The site on the target, a DUF7673 family protein from Pseudomonadota, posed a mixed chemical problem. Hydrophobic side chains near its N terminus offered surface to bury, while a stretch of histidines, tyrosine, acidic residues and exposed backbone presented polar groups that are costly to cover without partners. The starting design was a 94-residue minibinder that met this surface with two helices.

Target sequence: MFNNDELMEVKMLFKAPMPPQQSELDALTRLVNIALHPSGQSQIVASFLLAWWNAAEHGGFDMTDLWGVDKRIADDMLSVFGLIARFHHYPDTVNPSLHESFIKIVALWKTEVTSI

Starting binder sequence: DEENIELLKELIDTLEEASEYVKEEVETRIEKVERKFNAKMRKGEATDEDEEEFEEQIAELKRQMAIMIAIIEILIEKLREEIEEEEEELEKEQ

Folding the sequences together gives this model.
Amino acid sequence: MFNNDELMEVKMLFKAPMPPQQSELDALTRLVNIALHPSGQSQIVASFLLAWWNAAEHGGFDMTDLWGVDKRIADDMLSVFGLIARFHHYPDTVNPSLHESFIKIVALWKTEVTSI
Amino acid sequence: DEENIELLKELIDTLEEASEYVKEEVETRIEKVERKFNAKMRKGEATDEDEEEFEEQIAELKRQMAIMIAIIEILIEKLREEIEEEEEELEKEQ
Repeated sequence: MFNNDELMEVKMLFKAPMPPQQSELDALTRLVNIALHPSGQSQIVASFLLAWWNAAEHGGFDMTDLWGVDKRIADDMLSVFGLIARFHHYPDTVNPSLHESFIKIVALWKTEVTSI
Repeated sequence: DEENIELLKELIDTLEEASEYVKEEVETRIEKVERKFNAKMRKGEATDEDEEEFEEQIAELKRQMAIMIAIIEILIEKLREEIEEEEEELEKEQ
């Protein structure tokens, strides 16, 4: 027989994280668009996104690179970092339409170029 | 009574949702372990020890999931039996 204390214990043990919020999804989309269009700050944004997607393949993210991006970009990165910390899924699971975008980001930033 | 039946049904719904969350969490953790090992394989850095550790990590995650799912299933079964008992008591009172 379960009582209210036992019900609360079950709910606490199995509590799912808060789902992605629209503001976080919008921040992610903005960051992906920045990473897809090479510019002065796009390399930092790509590094952040690829560290989430597959750091073992593409390297980690240097936290001090936050000093090298506009405040709007840093705020979006902070929003997405909060999502990563609580919602344990990769970005192309969070938004499946981004899978092809992440493949393109790798091609733009992480493909080796043989010196001539 | 009727309130007890509704509470038990709510708990079953909670446990069913928890079962799905457990599966998703374990699947993501398995994927992380796979991505780390696959990176070593692609770079030519994977040792026999790395492969053994990888297999052990996957097996432990699957074992943990199986235990948690089994506990959840047992709890759901007990709650369904309790609901049947409460429904029989209500029929006797009517």

All structures and binding outcomes described here were predicted, and none was measured. A script chose the swaps and applied each set to the running best, initially the starting design.

## Mutant 1: T28Q

Binder Thr28, in helix 1, hydrogen-bonded to target His89 and the His88 backbone. With T28Q present, the binder's hold was predicted to tighten, and the swap was carried forward. Gln28 lay against target His89 and Thr93 and hydrogen-bonded to Thr93 and the Tyr90 backbone. Its longer side chain probably reached partners that threonine could not.

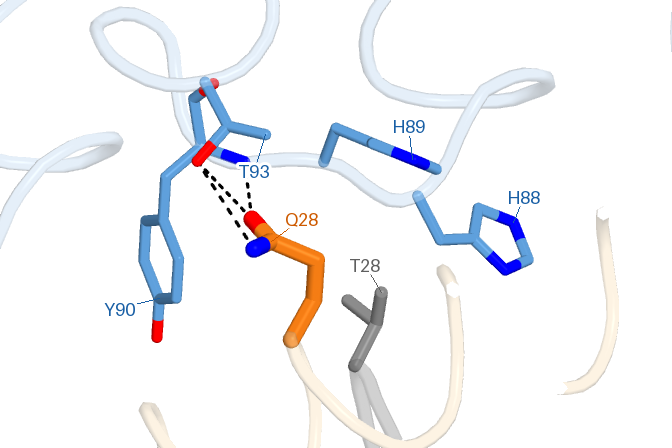
T28Q beside target His88, His89, Tyr90 and Thr93, with the old side chain gray, the new one orange and target residues blue. Only one of the repeated predictions is pictured each time, with dashes for its possible hydrogen bonds; the discussion ignores those that don't recur across predictions.

## Mutant 2: Q28T+R42H+E82Q

Binder Gln28 engaged target His89, Tyr90 and Thr93, Arg42 formed a salt bridge with target Glu57, and Glu82 rested on target Met1. Against the running best, this mutant was computed to be weaker. Thr28 returned to the target His88 backbone, His42 replaced the salt bridge with a hydrogen bond, and Gln82 only grazed Met1. Any of these changes could have contributed.

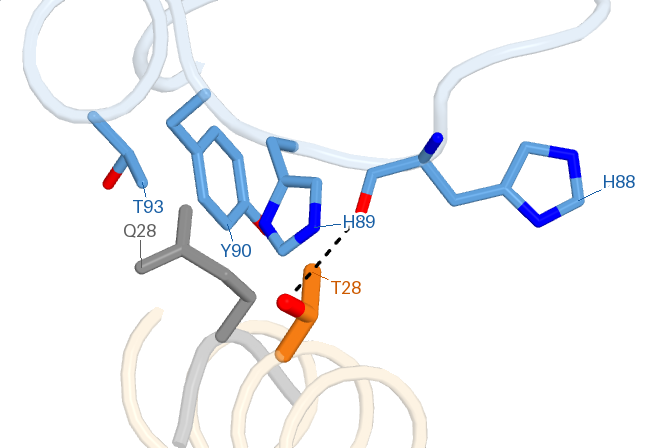
Q28T beside target His88, His89, Tyr90 and Thr93.

## Mutant 3: I71M+L79E+E82K

In binder helix 2, Ile71 brushed target Phe14, while Leu79 and Glu82 lay against target Phe2 and Met1, respectively. The prediction marked the set as affinity-reducing. None of the new residues kept a stable target contact. Placing a carboxylate opposite a phenyl ring was a likely cost, although it was not tested alone.

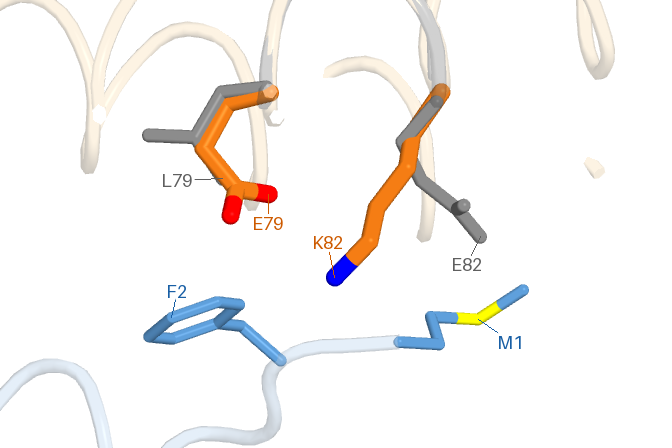
E82K and L79E near target Met1 and Phe2, with the old binder superposed on the new pose.

## Mutant 4: L8A+K32V+E85A

Binder Leu8 contacted target Leu7, Lys32 lay on target Tyr90, and Glu85 skimmed target Met1. The computed expectation was that these swaps weakened binding. Neither alanine held a contact, and Val32 scarcely reached Tyr90. The shorter side chains presumably covered less of the target.

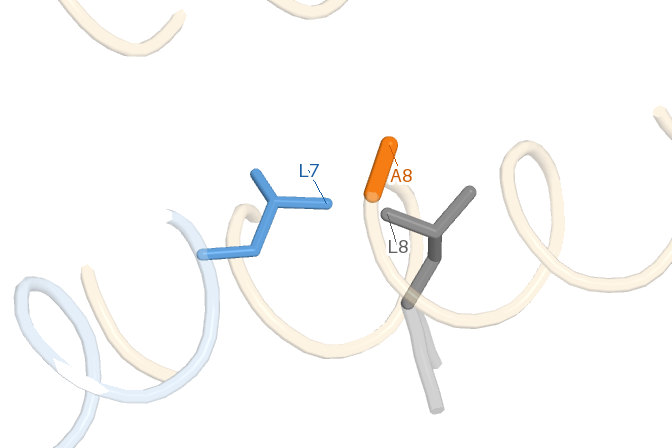
L8A beside target Leu7.

## Mutant 5: I71T

Binder Ile71 made only marginal contact with target Phe14. With I71T in place, the modelled binder plausibly bound worse. Thr71 had no lasting target contact, and binder Met68 also lost its packing against Phe14. Isoleucine may therefore have supported the hydrophobic cluster around that ring.

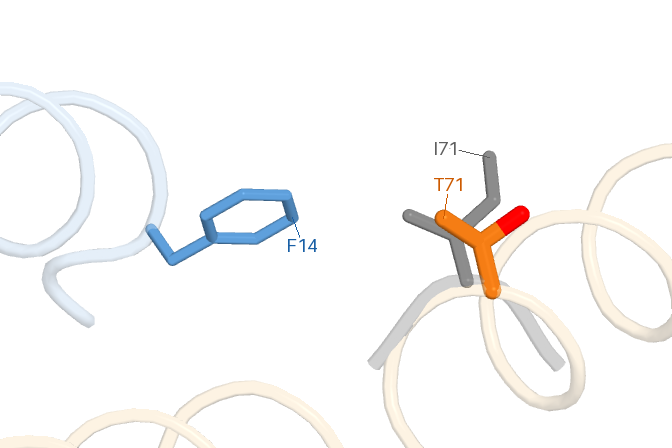
I71T beside target Phe14.

## Mutant 6: N4F+E82Q+E85Q

Binder Asn4 grazed target Asn4, while binder Glu82 rested on target Met1 and Glu85 brushed it. Predicted affinity went up, and all three swaps joined T28Q in the running best. Phe4 packed against target Asn3, Asn4 and Leu7. Gln82 contacted target Met1 and Phe2 and hydrogen-bonded to the Phe2 backbone, whereas Gln85 stayed peripheral. Fuller coverage of the target's N terminus probably helped, though no single swap could be credited.

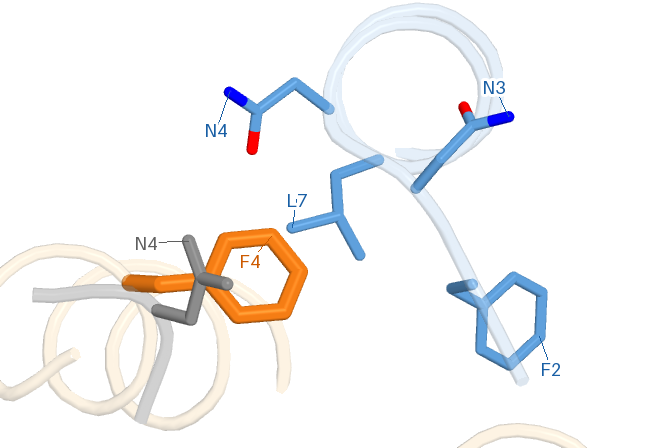
N4F among target Phe2, Asn3, Asn4 and Leu7.

## Mutant 7: A18P+E24D+K36L

Binder Ala18 sat against target Phe14, Glu24 hydrogen-bonded to target His89, and Lys36 skimmed target Ala56. Given these swaps, the hold was predicted to loosen greatly. Pro18 still met Phe14 and Leu36 remained marginal, but the shorter Asp24 lost the hydrogen bond. Proline, lacking an amide hydrogen, may also have strained helix 1.

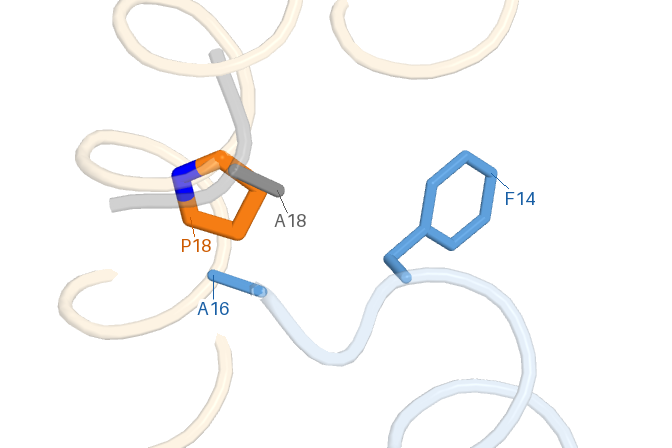
A18P beside target Phe14 and Ala16.

## Mutant 8: E86Q

Binder Glu86, late in helix 2, lightly touched target Met1. Compared with the running best, E86Q was about equivalent in predicted binding and was not kept. Gln86 settled against Met1, but extra contact with a chain end apparently added little.

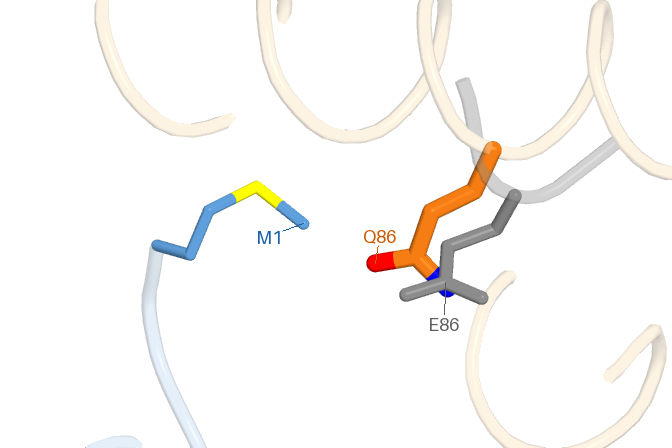
E86Q beside target Met1.

## Mutant 9: K32R

Binder Lys32 lay against target Tyr90. K32R was computed to be roughly affinity-neutral and was not retained. Arg32 made the same contact, suggesting that either long, cationic side chain suited the aromatic ring.

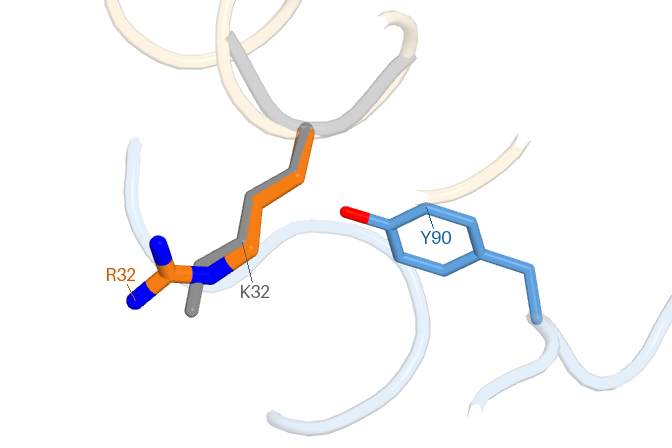
K32R beside target Tyr90.

## Mutant 10: Q28T+K32L+R35V

Binder Gln28, Lys32 and Arg35 all contacted target Tyr90, and Arg35 also touched target Asn54 and hydrogen-bonded to the Trp53 backbone. On the prediction, this combination was expected to weaken binding severely. No reliable arrangement of the complex emerged, so new contacts could not be assigned. Shortening three neighboring side chains may have removed an anchor.

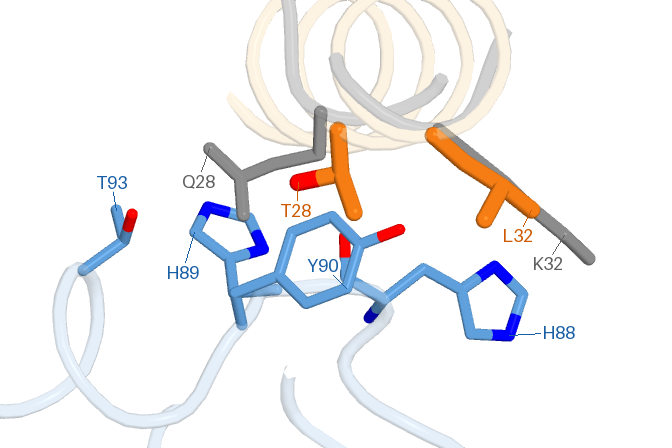
Q28T and K32L near target His88, His89, Tyr90 and Thr93, with the mutant superposed on the earlier design's pose.

## Mutant 11: N38R

Binder Asn38 sat at the edge of contact with target Glu57. With N38R in place, the modelled binder plausibly bound about as well, and the running best stood. Arg38 also hardly reached Glu57, so the opposite charges yielded no salt bridge.

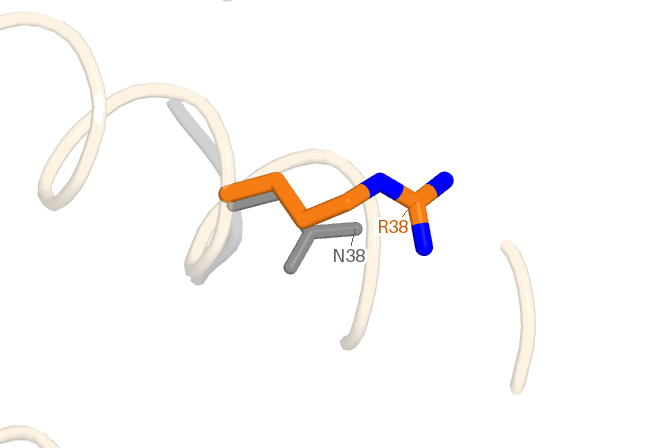
N38R, with no target residue close enough to be drawn.

## Mutant 12: Q28T+R35K+F54A

Binder Gln28 engaged target His89, Tyr90 and Thr93, Arg35 met target Trp53, Asn54 and Tyr90, and Phe54 had no stable target contact. Predicted affinity for this mutant went down. Lys35 preserved arginine's contacts and Ala54 remained off the interface, but Thr28 hydrogen-bonded to target His88 and His89 instead, and binder Tyr21 lost several contacts. That rearrangement, or poorer packing within the binder without Phe54, could have been responsible.

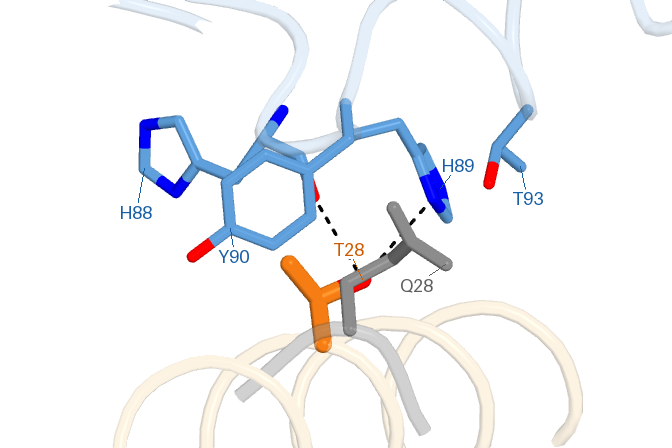
Q28T among target His88, His89, Tyr90 and Thr93.

## Mutant 13: Y21L+Q28V+L79N

Binder Tyr21 nestled among target Ala16, Pro17, Phe87 and His89 and hydrogen-bonded to the His88 backbone. Binder Gln28 bonded to target Tyr90 and Thr93, and Leu79 covered target Phe2. With the three swaps present, the predicted hold loosened sharply. Leu21 kept only Ala16, Val28 touched His88 and Tyr90 without hydrogen bonds, and Asn79 left Phe2. Polar and hydrophobic losses probably compounded each other.

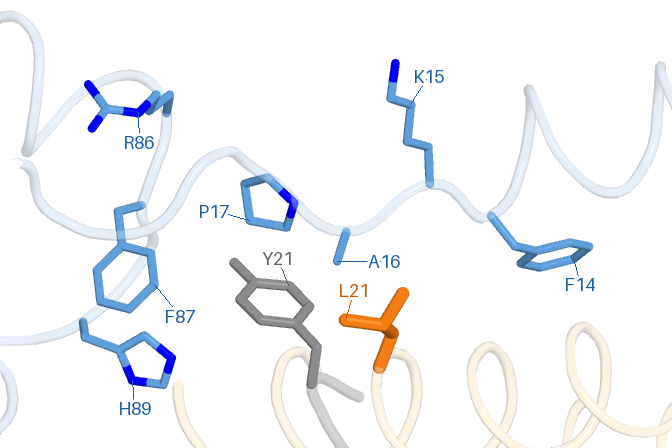
Y21L with target residues including Ala16, Pro17, Phe87 and His89.

## Mutant 14: F4D+E25W+Q82R

Binder Phe4 covered target Asn3, Asn4 and Leu7, Glu25 hydrogen-bonded to target His88, and Gln82 engaged target Met1 and Phe2. Relative to the running best, computed binding was far weaker. Asp4 made just a hydrogen bond to target Asn4, while Trp25 kept the His88 contacts. Arg82 retained the backbone bond, but neither it nor binder Leu79 packed against Phe2. Lost nonpolar burial was a plausible cause.

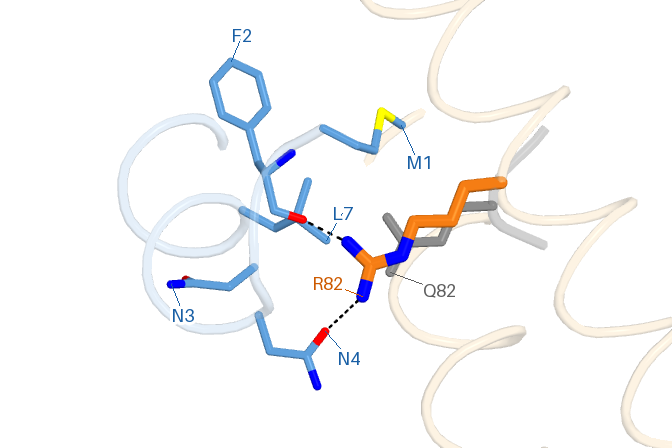
Q82R near target Met1, Phe2, Asn3, Asn4 and Leu7.

## Mutant 15: Q28W+N38K+L75I

Binder Gln28 hydrogen-bonded to target Tyr90 and Thr93, Asn38 grazed target Glu57, and Leu75 touched target Phe2 and Phe14. The prediction classed this set as strongly affinity-reducing. Lys38 and Ile75 matched their predecessors' contacts, whereas Trp28 merely leaned on target His89. The bulky indole was the likeliest cause, although its effect was not isolated.

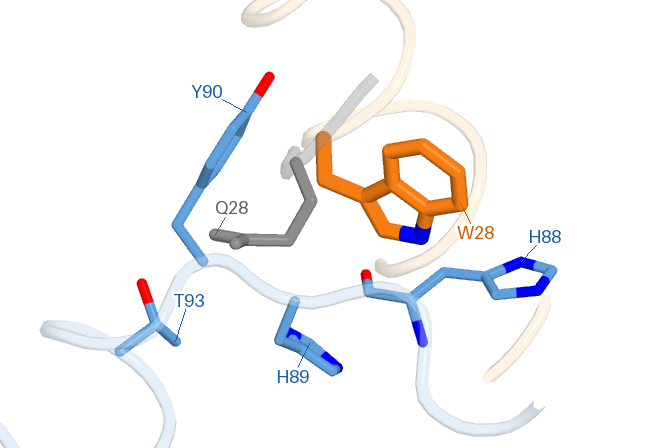
Q28W beside target His88, His89, Tyr90 and Thr93.

## Mutant 16: K32F+A39V+K43R

Binder Lys32 rested on target Tyr90, Ala39 fitted against target Ala56 and Glu57, and Lys43 brushed Ala56. The computed estimate was that these swaps weakened binding greatly. Phe32 hardly met Tyr90, Val39 kept only Ala56, and Arg43 stayed marginal. A rigid ring and a branched side chain may have fitted poorly, but the modest contact changes did not fully explain so large a drop.

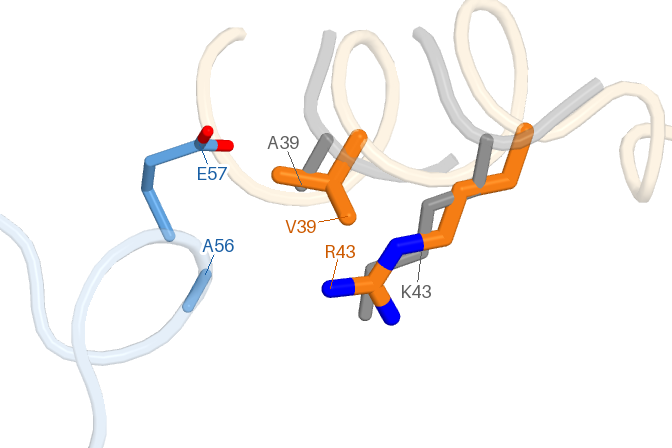
A39V and K43R beside target Ala56 and Glu57.

## Mutant 17: L79R

Binder Leu79 lay against target Phe2. Carrying L79R, the modelled binder plausibly bound far worse. Arg79 found no stable partner on the target, and binder Phe4 lost target Asn3, Asn4 and Leu7. As glutamate and asparagine had also abandoned Phe2, this position appeared to need a hydrophobic side chain.

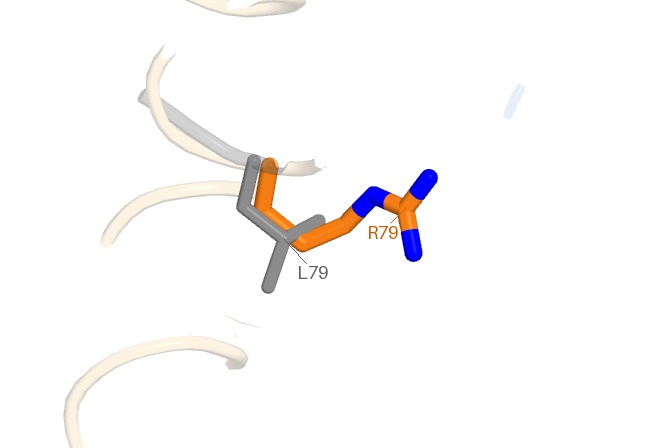
L79R, with the old binder superposed on the new pose and no target residue near enough to be drawn.

## Mutant 18: L15K

Binder Leu15, in helix 1, packed against target Phe14. Predicted affinity for L15K fell. Lys15 touched target Val10 and Lys11 and hydrogen-bonded to their backbones and that of Leu13, while binder Phe4 and Lys32 lost contacts. The new bonds probably did not repay the cost of desolvating a charge and giving up Phe14.

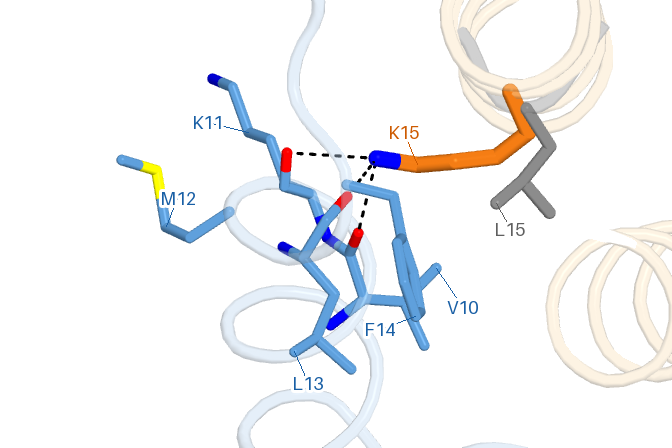
L15K beside target Val10, Lys11, Met12, Leu13 and Phe14.

## Mutant 19: R35K

Binder Arg35 hydrogen-bonded to the target Trp53 backbone and lay against target Asn54 and Tyr90. With R35K alone, the hold was predicted to tighten, and the swap was kept. Lys35 made the same contacts, which left the gain unexplained. The result suggested that the decline in mutant 12 arose from the accompanying swaps.

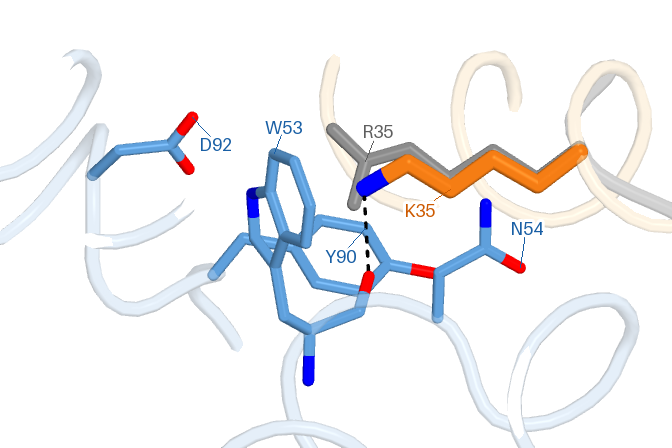
R35K among target Trp53, Asn54, Tyr90 and Asp92.

## The resulting design

The overall best was mutant 19, carrying N4F+T28Q+R35K+E82Q+E85Q. It was predicted to bind far better than the starting design, and its interface was modelled with confidence.

Final binder sequence: DEEFIELLKELIDTLEEASEYVKEEVEQRIEKVEKKFNAKMRKGEATDEDEEEFEEQIAELKRQMAIMIAIIEILIEKLREQIEQEEEELEKEQ

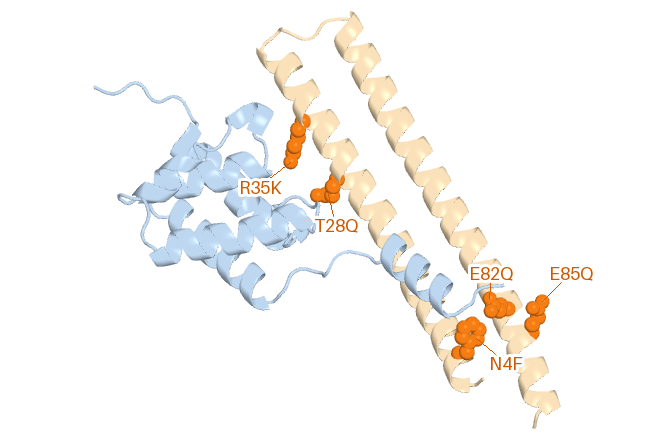
The final complex, with the target pale blue, the binder pale orange and side chains that differ from the start as orange spheres.

On the nonpolar side of the site, the predictions favored hydrophobic cover. Binder Leu15, Ala18, Met68, Ile71, Ile72 and Leu75 surrounded target Phe14, binder Leu75 and Leu79 covered target Phe2, and binder Phe4, Leu8 and Leu11 met target Leu7. The aromatic Phe4 and the backbone-bonding Gln82 were favored as part of one set of swaps.

On the polar side, they favored binder side chains able to reach the target's backbone: tyrosine at 21, glutamine at 28 and lysine at 35. These were accompanied by glutamates at 24 and 25 facing the histidines, lysine or arginine at 32, a small alanine at 39, and Arg42 paired with target Glu57. Single swaps at binder positions 38 and 86 made little difference.

The predictions most clearly disfavored polar or charged residues at binder positions 15, 71 and 79. From combined swaps only, they also argued against proline at 18, valine or tryptophan at 28, and shorter or nonpolar replacements at 32 and 35.